The target, the sulfur transfer complex subunit TusB from Pasteurellaceae: MLYTFSQAVYDKNELNRYFQYMNEDDAVVLWQDGVLLAIKETDLLAESKAPIYVLDTDVQARGLVDLINDNWLISSDDLTELTNEVTPQFAL

The starting binder, a 115-residue nanobody: QVQLVESGGGLVQAGGSLRLSCAASGFTEIPNVVYWYRQAPGKEREWVAAIASKRDGTEYADSVKGRFTISRDNAKNTVYLQMNSLKPEDTAVYYCYVNENGQYWGQGTQVTVSA

Predicted structure:
Amino acid sequence: MLYTFSQAVYDKNELNRYFQYMNEDDAVVLWQDGVLLAIKETDLLAESKAPIYVLDTDVQARGLVDLINDNWLISSDDLTELTNEVTPQFAL
Amino acid sequence: QVQLVESGGGLVQAGGSLRLSCAASGFTEIPNVVYWYRQAPGKEREWVAAIASKRDGTEYADSVKGRFTISRDNAKNTVYLQMNSLKPEDTAVYYCYVNENGQYWGQGTQVTVSA
């Protein structure tokens, strides 16, 4: 399952539950305002069983390049490929 | 080995100020990003602020924006959290955190803000 997070704020109990259910066959995408989770929820994301991906253009647009791990950054083309390979999508 | 040590906590009246320090040692390189977290009794740990050590990036939780300032002294490998206009709701144990080649937490420093 592809979990896509588009918001800067989520209920903490819901976030914890999503990451608890995930496994290594799932993937996480942070995009739009959701890129802020890469800063705000760094401790949660460090424990994720699923790989974490952050859309580079949304990071750039918000001036967050200095605060986000380059290893997590993906392009729009990478995102398109990921949405084709990891299904179904759960948009949050 | 790798250590993060917080200091500067204490008891202060509402409207007062404190400055916390996070001294980092044992890292082979200065951490790229240092985070402040806090945990109040009976609550989950929450993010407060972050600073890039080699660049200009800082970010703050909405609840502290305009009141807290994160800064760094790279010569001392130390990160600071200046806390102004303190409220009873800011009462917590404050931790510094690094996630580079593993997760590292400081022991925490208690901040208590009395009404």

The site was mostly helical, running along target residues A38 to E47 and across to G63, L64, D66, L67, N69 and W72, with K12, N13 and N16 at one edge. Residues are numbered sequentially along each chain, without an antibody numbering scheme. All structures and outcomes here were computed, with each effect judged from a predicted interface and none measured.

In the starting model, the nanobody's framework gathered around target D43: Y37 hydrogen-bonded to it and to the backbone there and at T42, R45 formed a salt bridge, and W105 lay against it. Framework W47 covered target I39 and K40, and E44 hydrogen-bonded to N16. From CDR1, V33 met target L67, and Y35 met I39 and T42. In CDR2, A52 and R55 faced target D66, while E59 lay across I39, L64 and L67. In CDR3, Y97 rested on target T42 and D43, and Q103 reached A46 and E47.

## Round 1: T28P

Introducing T28P produced no appreciable shift in predicted binding. This CDR1 position made no lasting contact with the target as either threonine or proline. Proline restricts the backbone, but the loop apparently accommodated it without consequence for the interface. The parent sequence, meaning the best design so far, stayed as it was.

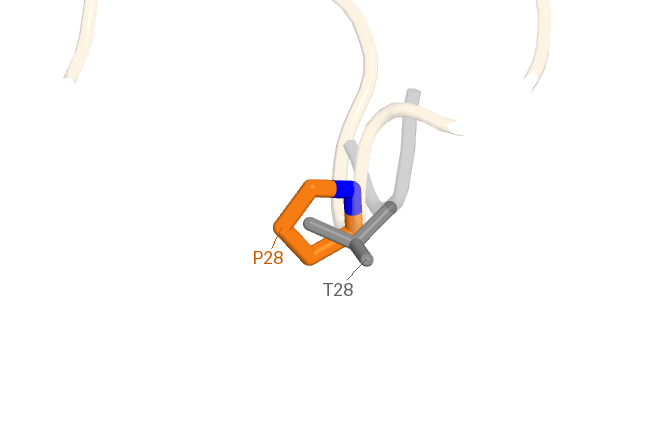
T28P, with no target residue near enough to draw; close-ups show the old side chain in gray, the new one in orange and target residues in blue. Each close-up shows one of several predicted models, with close polar atoms joined by dashes; the text follows the consensus of the predictions, so the two can differ.

## Round 2: A50F

With A50F, binding was expected to fall far below that of the parent sequence. The CDR2 alanine had only grazed target I39 and L67, and with phenylalanine the complex could no longer be modelled with confidence. An aromatic ring might seem a good partner for those aliphatic side chains, but the likely explanation is that there was room for a methyl group and little more. The alanine was kept.

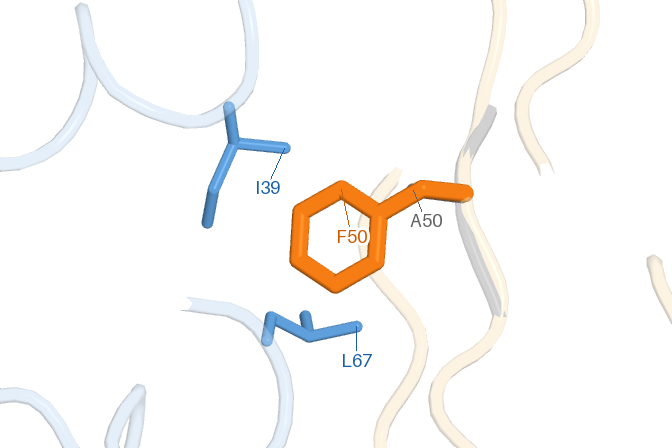
A50F beside target I39 and L67, with the variant laid onto the earlier design's pose.

## Round 3: Y97N

Y97N, placed in the parent sequence, shifted predicted binding unfavorably. The CDR3 tyrosine had lain against target T42 and D43, whereas the shorter asparagine only brushed T42. Binder Q103 picked up a contact with D43, but Y37 lost a hydrogen bond to it. The ring therefore seemed both to cover the helix and to support the neighboring framework contacts, and it was retained.

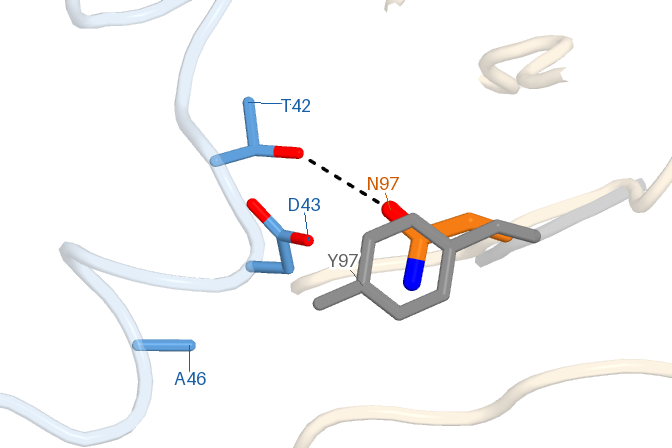
Y97N with target T42, D43 and A46.

## Round 4: A52L and E59Y

The model indicated that A52L and E59Y together greatly weakened the interface. In the parent, these CDR2 residues sat against target D66 and against I39, L64 and L67, respectively. The variant had no reliable placement on the target, so there were no new contacts to interpret. Both side chains grew, which makes crowding plausible, but neither could be blamed individually. The pair was discarded.

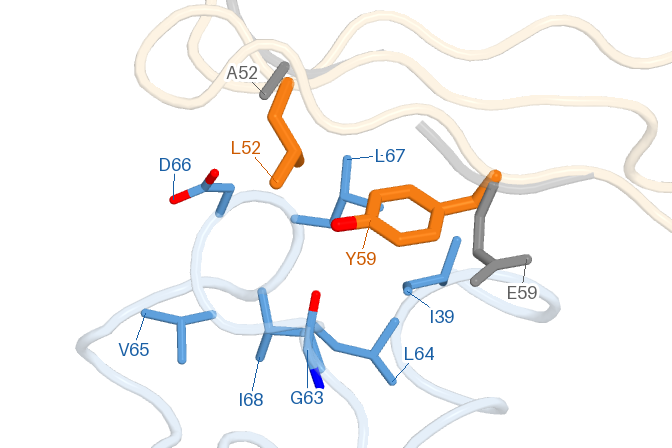
E59Y and A52L near target I39 and G63 through I68, with the variant laid onto the earlier design's pose.

## Round 5: T58N

Introducing T58N left predicted binding about the same. Threonine and asparagine each made only glancing contact with target L67, so one small polar CDR2 residue apparently served as well as the other. A contact between framework E44 and target K12 appeared elsewhere without evident benefit, and the substitution was not carried forward.

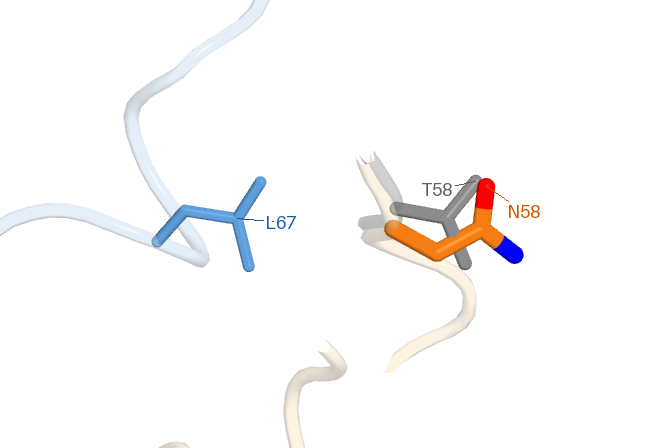
T58N next to target L67.

## Round 6: N99W

Once N99W was included, binding was expected to increase relative to the parent sequence. The CDR3 asparagine had scarcely reached target T42 and A46. Tryptophan settled against both and extended to L45 and W72. These residues offer a largely nonpolar surface, which a hydrophobic side chain could presumably bury much better than a short amide. This variant became the parent sequence.

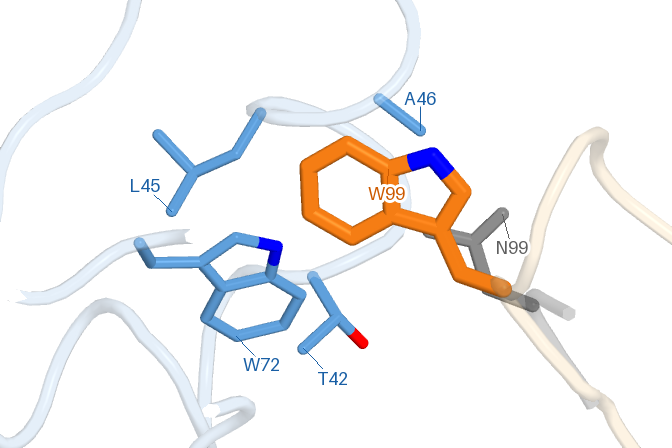
N99W with target T42, L45, A46 and W72.

## Round 7: G57T

G57T, added to the new parent, moved predicted binding in a favorable direction. Glycine had only skimmed target D66 and L67, while threonine pressed against both and hydrogen-bonded to D66. Its hydroxyl and methyl groups suit a spot where an acid adjoins a leucine, and it may also have steadied CDR2.

The surrounding contacts adjusted too. Binder A52 gained L67 and K54 came to lie against D66, while R55 kept only its salt bridge to D66 and E59 lost I39. G57T was carried forward.

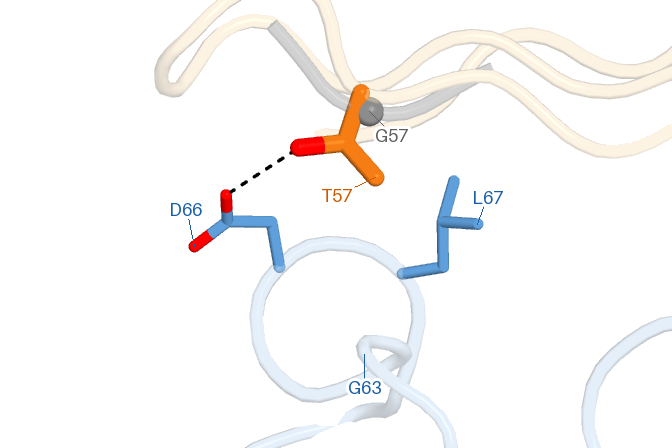
G57T with target G63, D66 and L67.

## Round 8: R55S and W99L

According to the model, R55S and W99L together strengthened the interface. In CDR2, serine replaced the arginine's salt bridge to target D66 with a hydrogen bond. In CDR3, leucine met T42, A46 and W72, just as tryptophan had in the current parent, suggesting that this patch needed hydrophobic coverage but no aromatic ring.

Elsewhere, binder E44 regained its hydrogen bond to target N16 and E59 returned to I39, while K54 and T57 lost their hold on D66. These exchanges did not clearly explain the gain, and neither substitution was tried alone. Both entered the parent sequence.

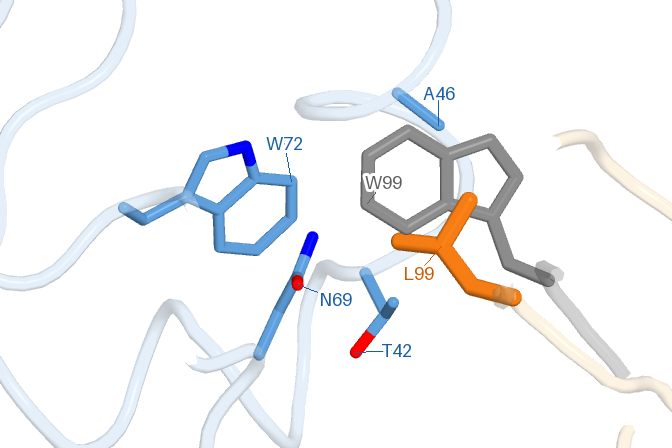
W99L with target T42, A46, N69 and W72.

## Round 9: A52H and E59I

Introducing A52H with E59I brought a decline in predicted binding. Histidine kept the alanine's contact with target D66 but lost L67, and isoleucine kept the glutamate's contacts with I39 and L67 but lost L64. Binder T57 recovered its hydrogen bond to D66, which evidently did not compensate.

As in round 4, a larger residue at 52 accompanied a loss, but again position 59 changed with it, so the cause remained ambiguous. Neither substitution was kept.

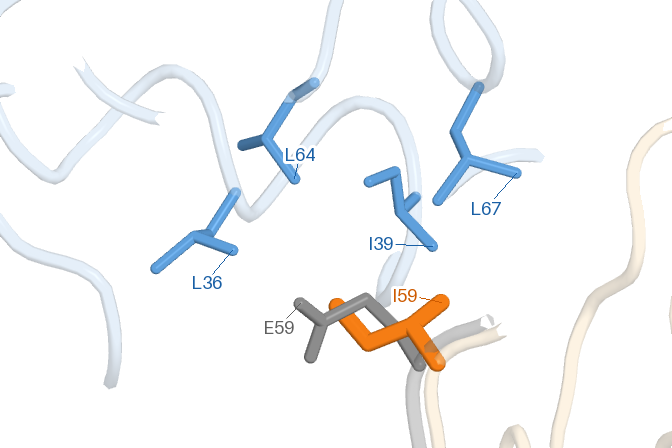
E59I with target L36, I39, L64 and L67.

## Round 10: S53L

With S53L, binding was expected to stay roughly level with the parent sequence. Although it lies between CDR2 residues that reached target D66, position 53 made no persistent contact as serine or leucine. The added hydrophobic bulk apparently found nothing to bury against, and serine remained.

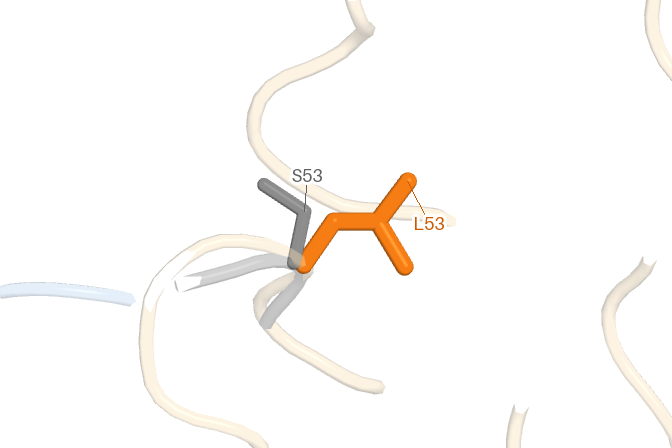
S53L, with no target residue close enough to be drawn.

## Round 11: E59S

E59S, placed in the parent sequence, left predicted binding about where it was. Glutamate had stretched across target I39, L64 and L67, whereas serine just grazed I39 and L67. Those contacts may have been worth little, perhaps because the benefit of covering a nonpolar patch was offset by holding a charge beside it. The parent kept E59.

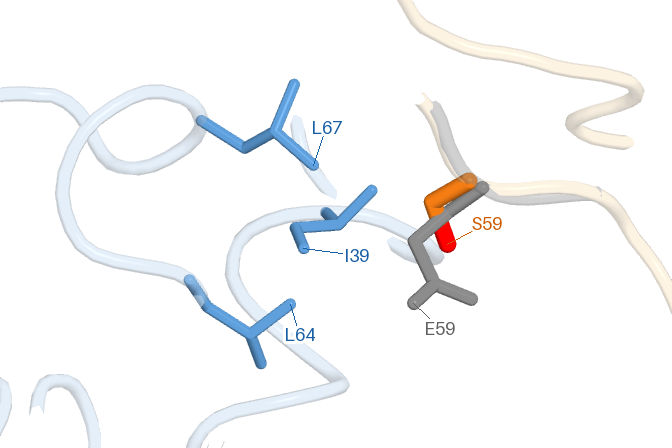
E59S with target I39, L64 and L67.

## Round 12: N101G

The model suggested that N101G left the interface essentially intact. Neither asparagine nor glycine engaged the target consistently from this part of CDR3. Removing the side chain thus cost no contact, and any extra loop flexibility had no apparent effect. The substitution was not adopted.

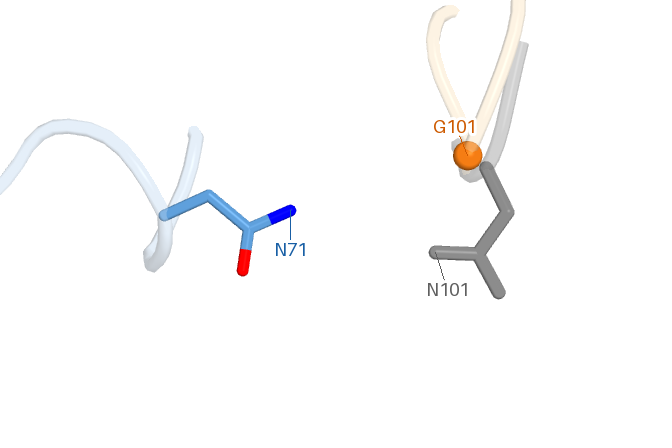
N101G with target N71 nearby.

## Round 13: E59D and N101D

Introducing E59D and N101D together gave no real change in predicted binding. The shorter acid at 59 made only light contact with target L36, I39, L64 and L67, and position 101 stayed out of steady contact. Together with E59S, this suggested that the full reach of glutamate was dispensable, which also put more suspicion on position 52 in rounds 4 and 9, without settling the matter. The parent sequence was unchanged.

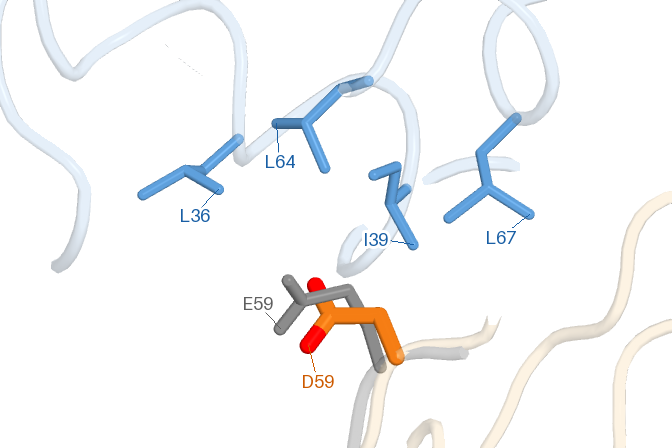
E59D with target L36, I39, L64 and L67.

## Round 14: Y97R

Once Y97R was made, binding was expected to drop sharply relative to the parent sequence. Arginine still lay against target D43, though without a salt bridge, and it lost the tyrosine's contact with T42. Framework Y37 gave up its hydrogen bonds and packing with D43, bonding instead to T42 and the backbone of I39. Binder T57 also regained its bond to D66.

Both replacements for Y97 had now disturbed the pairing of Y37 with D43. The flat ring probably organized this region in a way that neither a small amide nor a flexible cation could, and tyrosine stayed.

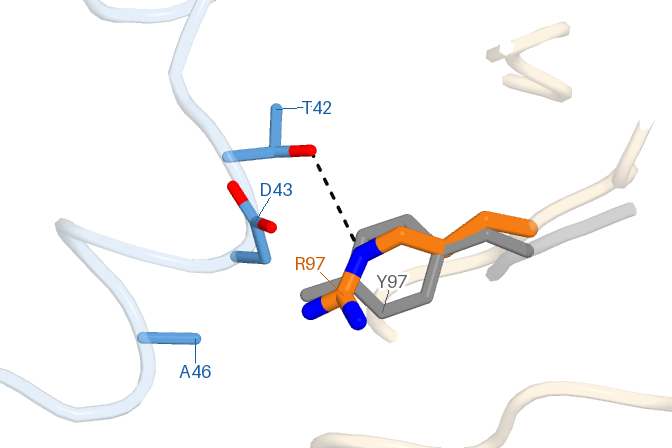
Y97R with target T42, D43 and A46.

## Round 15: Q103H

Q103H, set into the parent sequence, shifted predicted binding for the worse. The CDR3 glutamine had rested on target A46 while hydrogen-bonding to E47. Histidine touched E47 but lost both that bond and the A46 contact. Its stiffer ring probably could not place a donor where the flexible amide had, so glutamine was retained.

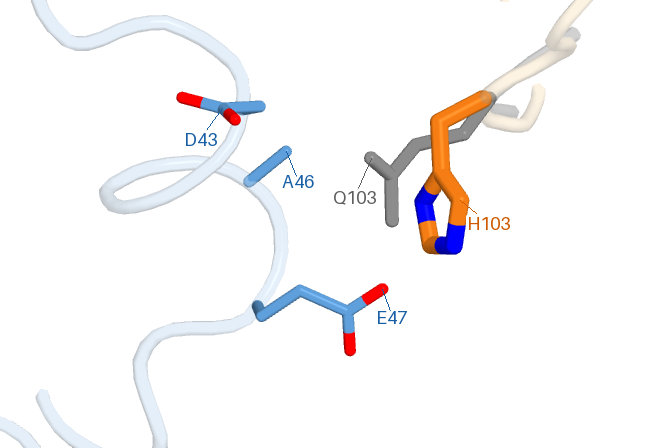
Q103H with target D43, A46 and E47.

## Round 16: S55P

In the model, S55P left the strength of the interface about the same. Proline lost the serine's hydrogen bond to target D66 and made no stable contact of its own, but neighboring binder K54 formed a salt bridge with D66 and may have compensated. Binder Q103 also gained packing against target E47, while E59 lost I39. The substitution was not carried forward.

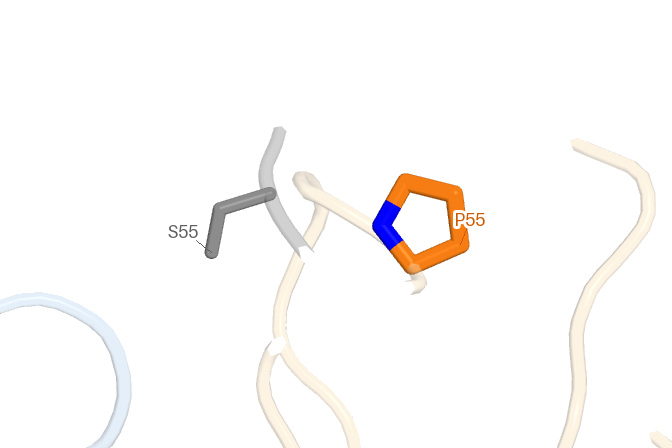
S55P, with the old binder laid onto the new pose and no target residue near enough to draw.

## What the predictions favored

The best design was the one from round 8, carrying R55S, G57T and N99L relative to the start. Its interface was modelled with confidence, and its predicted binding was far better than that of the starting nanobody.

The final sequence: QVQLVESGGGLVQAGGSLRLSCAASGFTEIPNVVYWYRQAPGKEREWVAAIASKSDTTEYADSVKGRFTISRDNAKNTVYLQMNSLKPEDTAVYYCYVLENGQYWGQGTQVTVSA

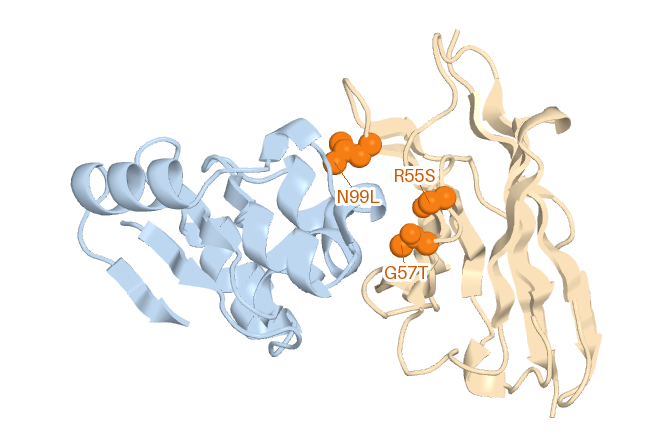
The whole final complex, with the target in pale blue, the binder in pale orange and side chains that differ from the start as orange spheres.

Along the target helix bearing T42 and D43, the predictions favored tyrosine at binder position 97, beside framework Y37, R45 and W105. Those framework residues were never varied, nor were V33, Y35, E44 and W47, so their importance rests on contacts alone. Farther along, the models favored a hydrophobic residue at 99, leucine or tryptophan, over target T42, A46 and W72, and glutamine at 103 to span A46 and E47.

At target D66 and L67, the predictions favored threonine over glycine at binder position 57. D66 accepted varying partners from CDR2, and a salt bridge from position 55 was not required. Position 59 tolerated smaller polar residues, and the changes tried at 28, 53, 58 and 101 made little difference. The predictions argued against bulk at 50 and, less certainly, at 52, against exchanging Q103 for histidine, and against replacing the Y97 ring with a small polar or positively charged side chain, even next to an acidic target residue.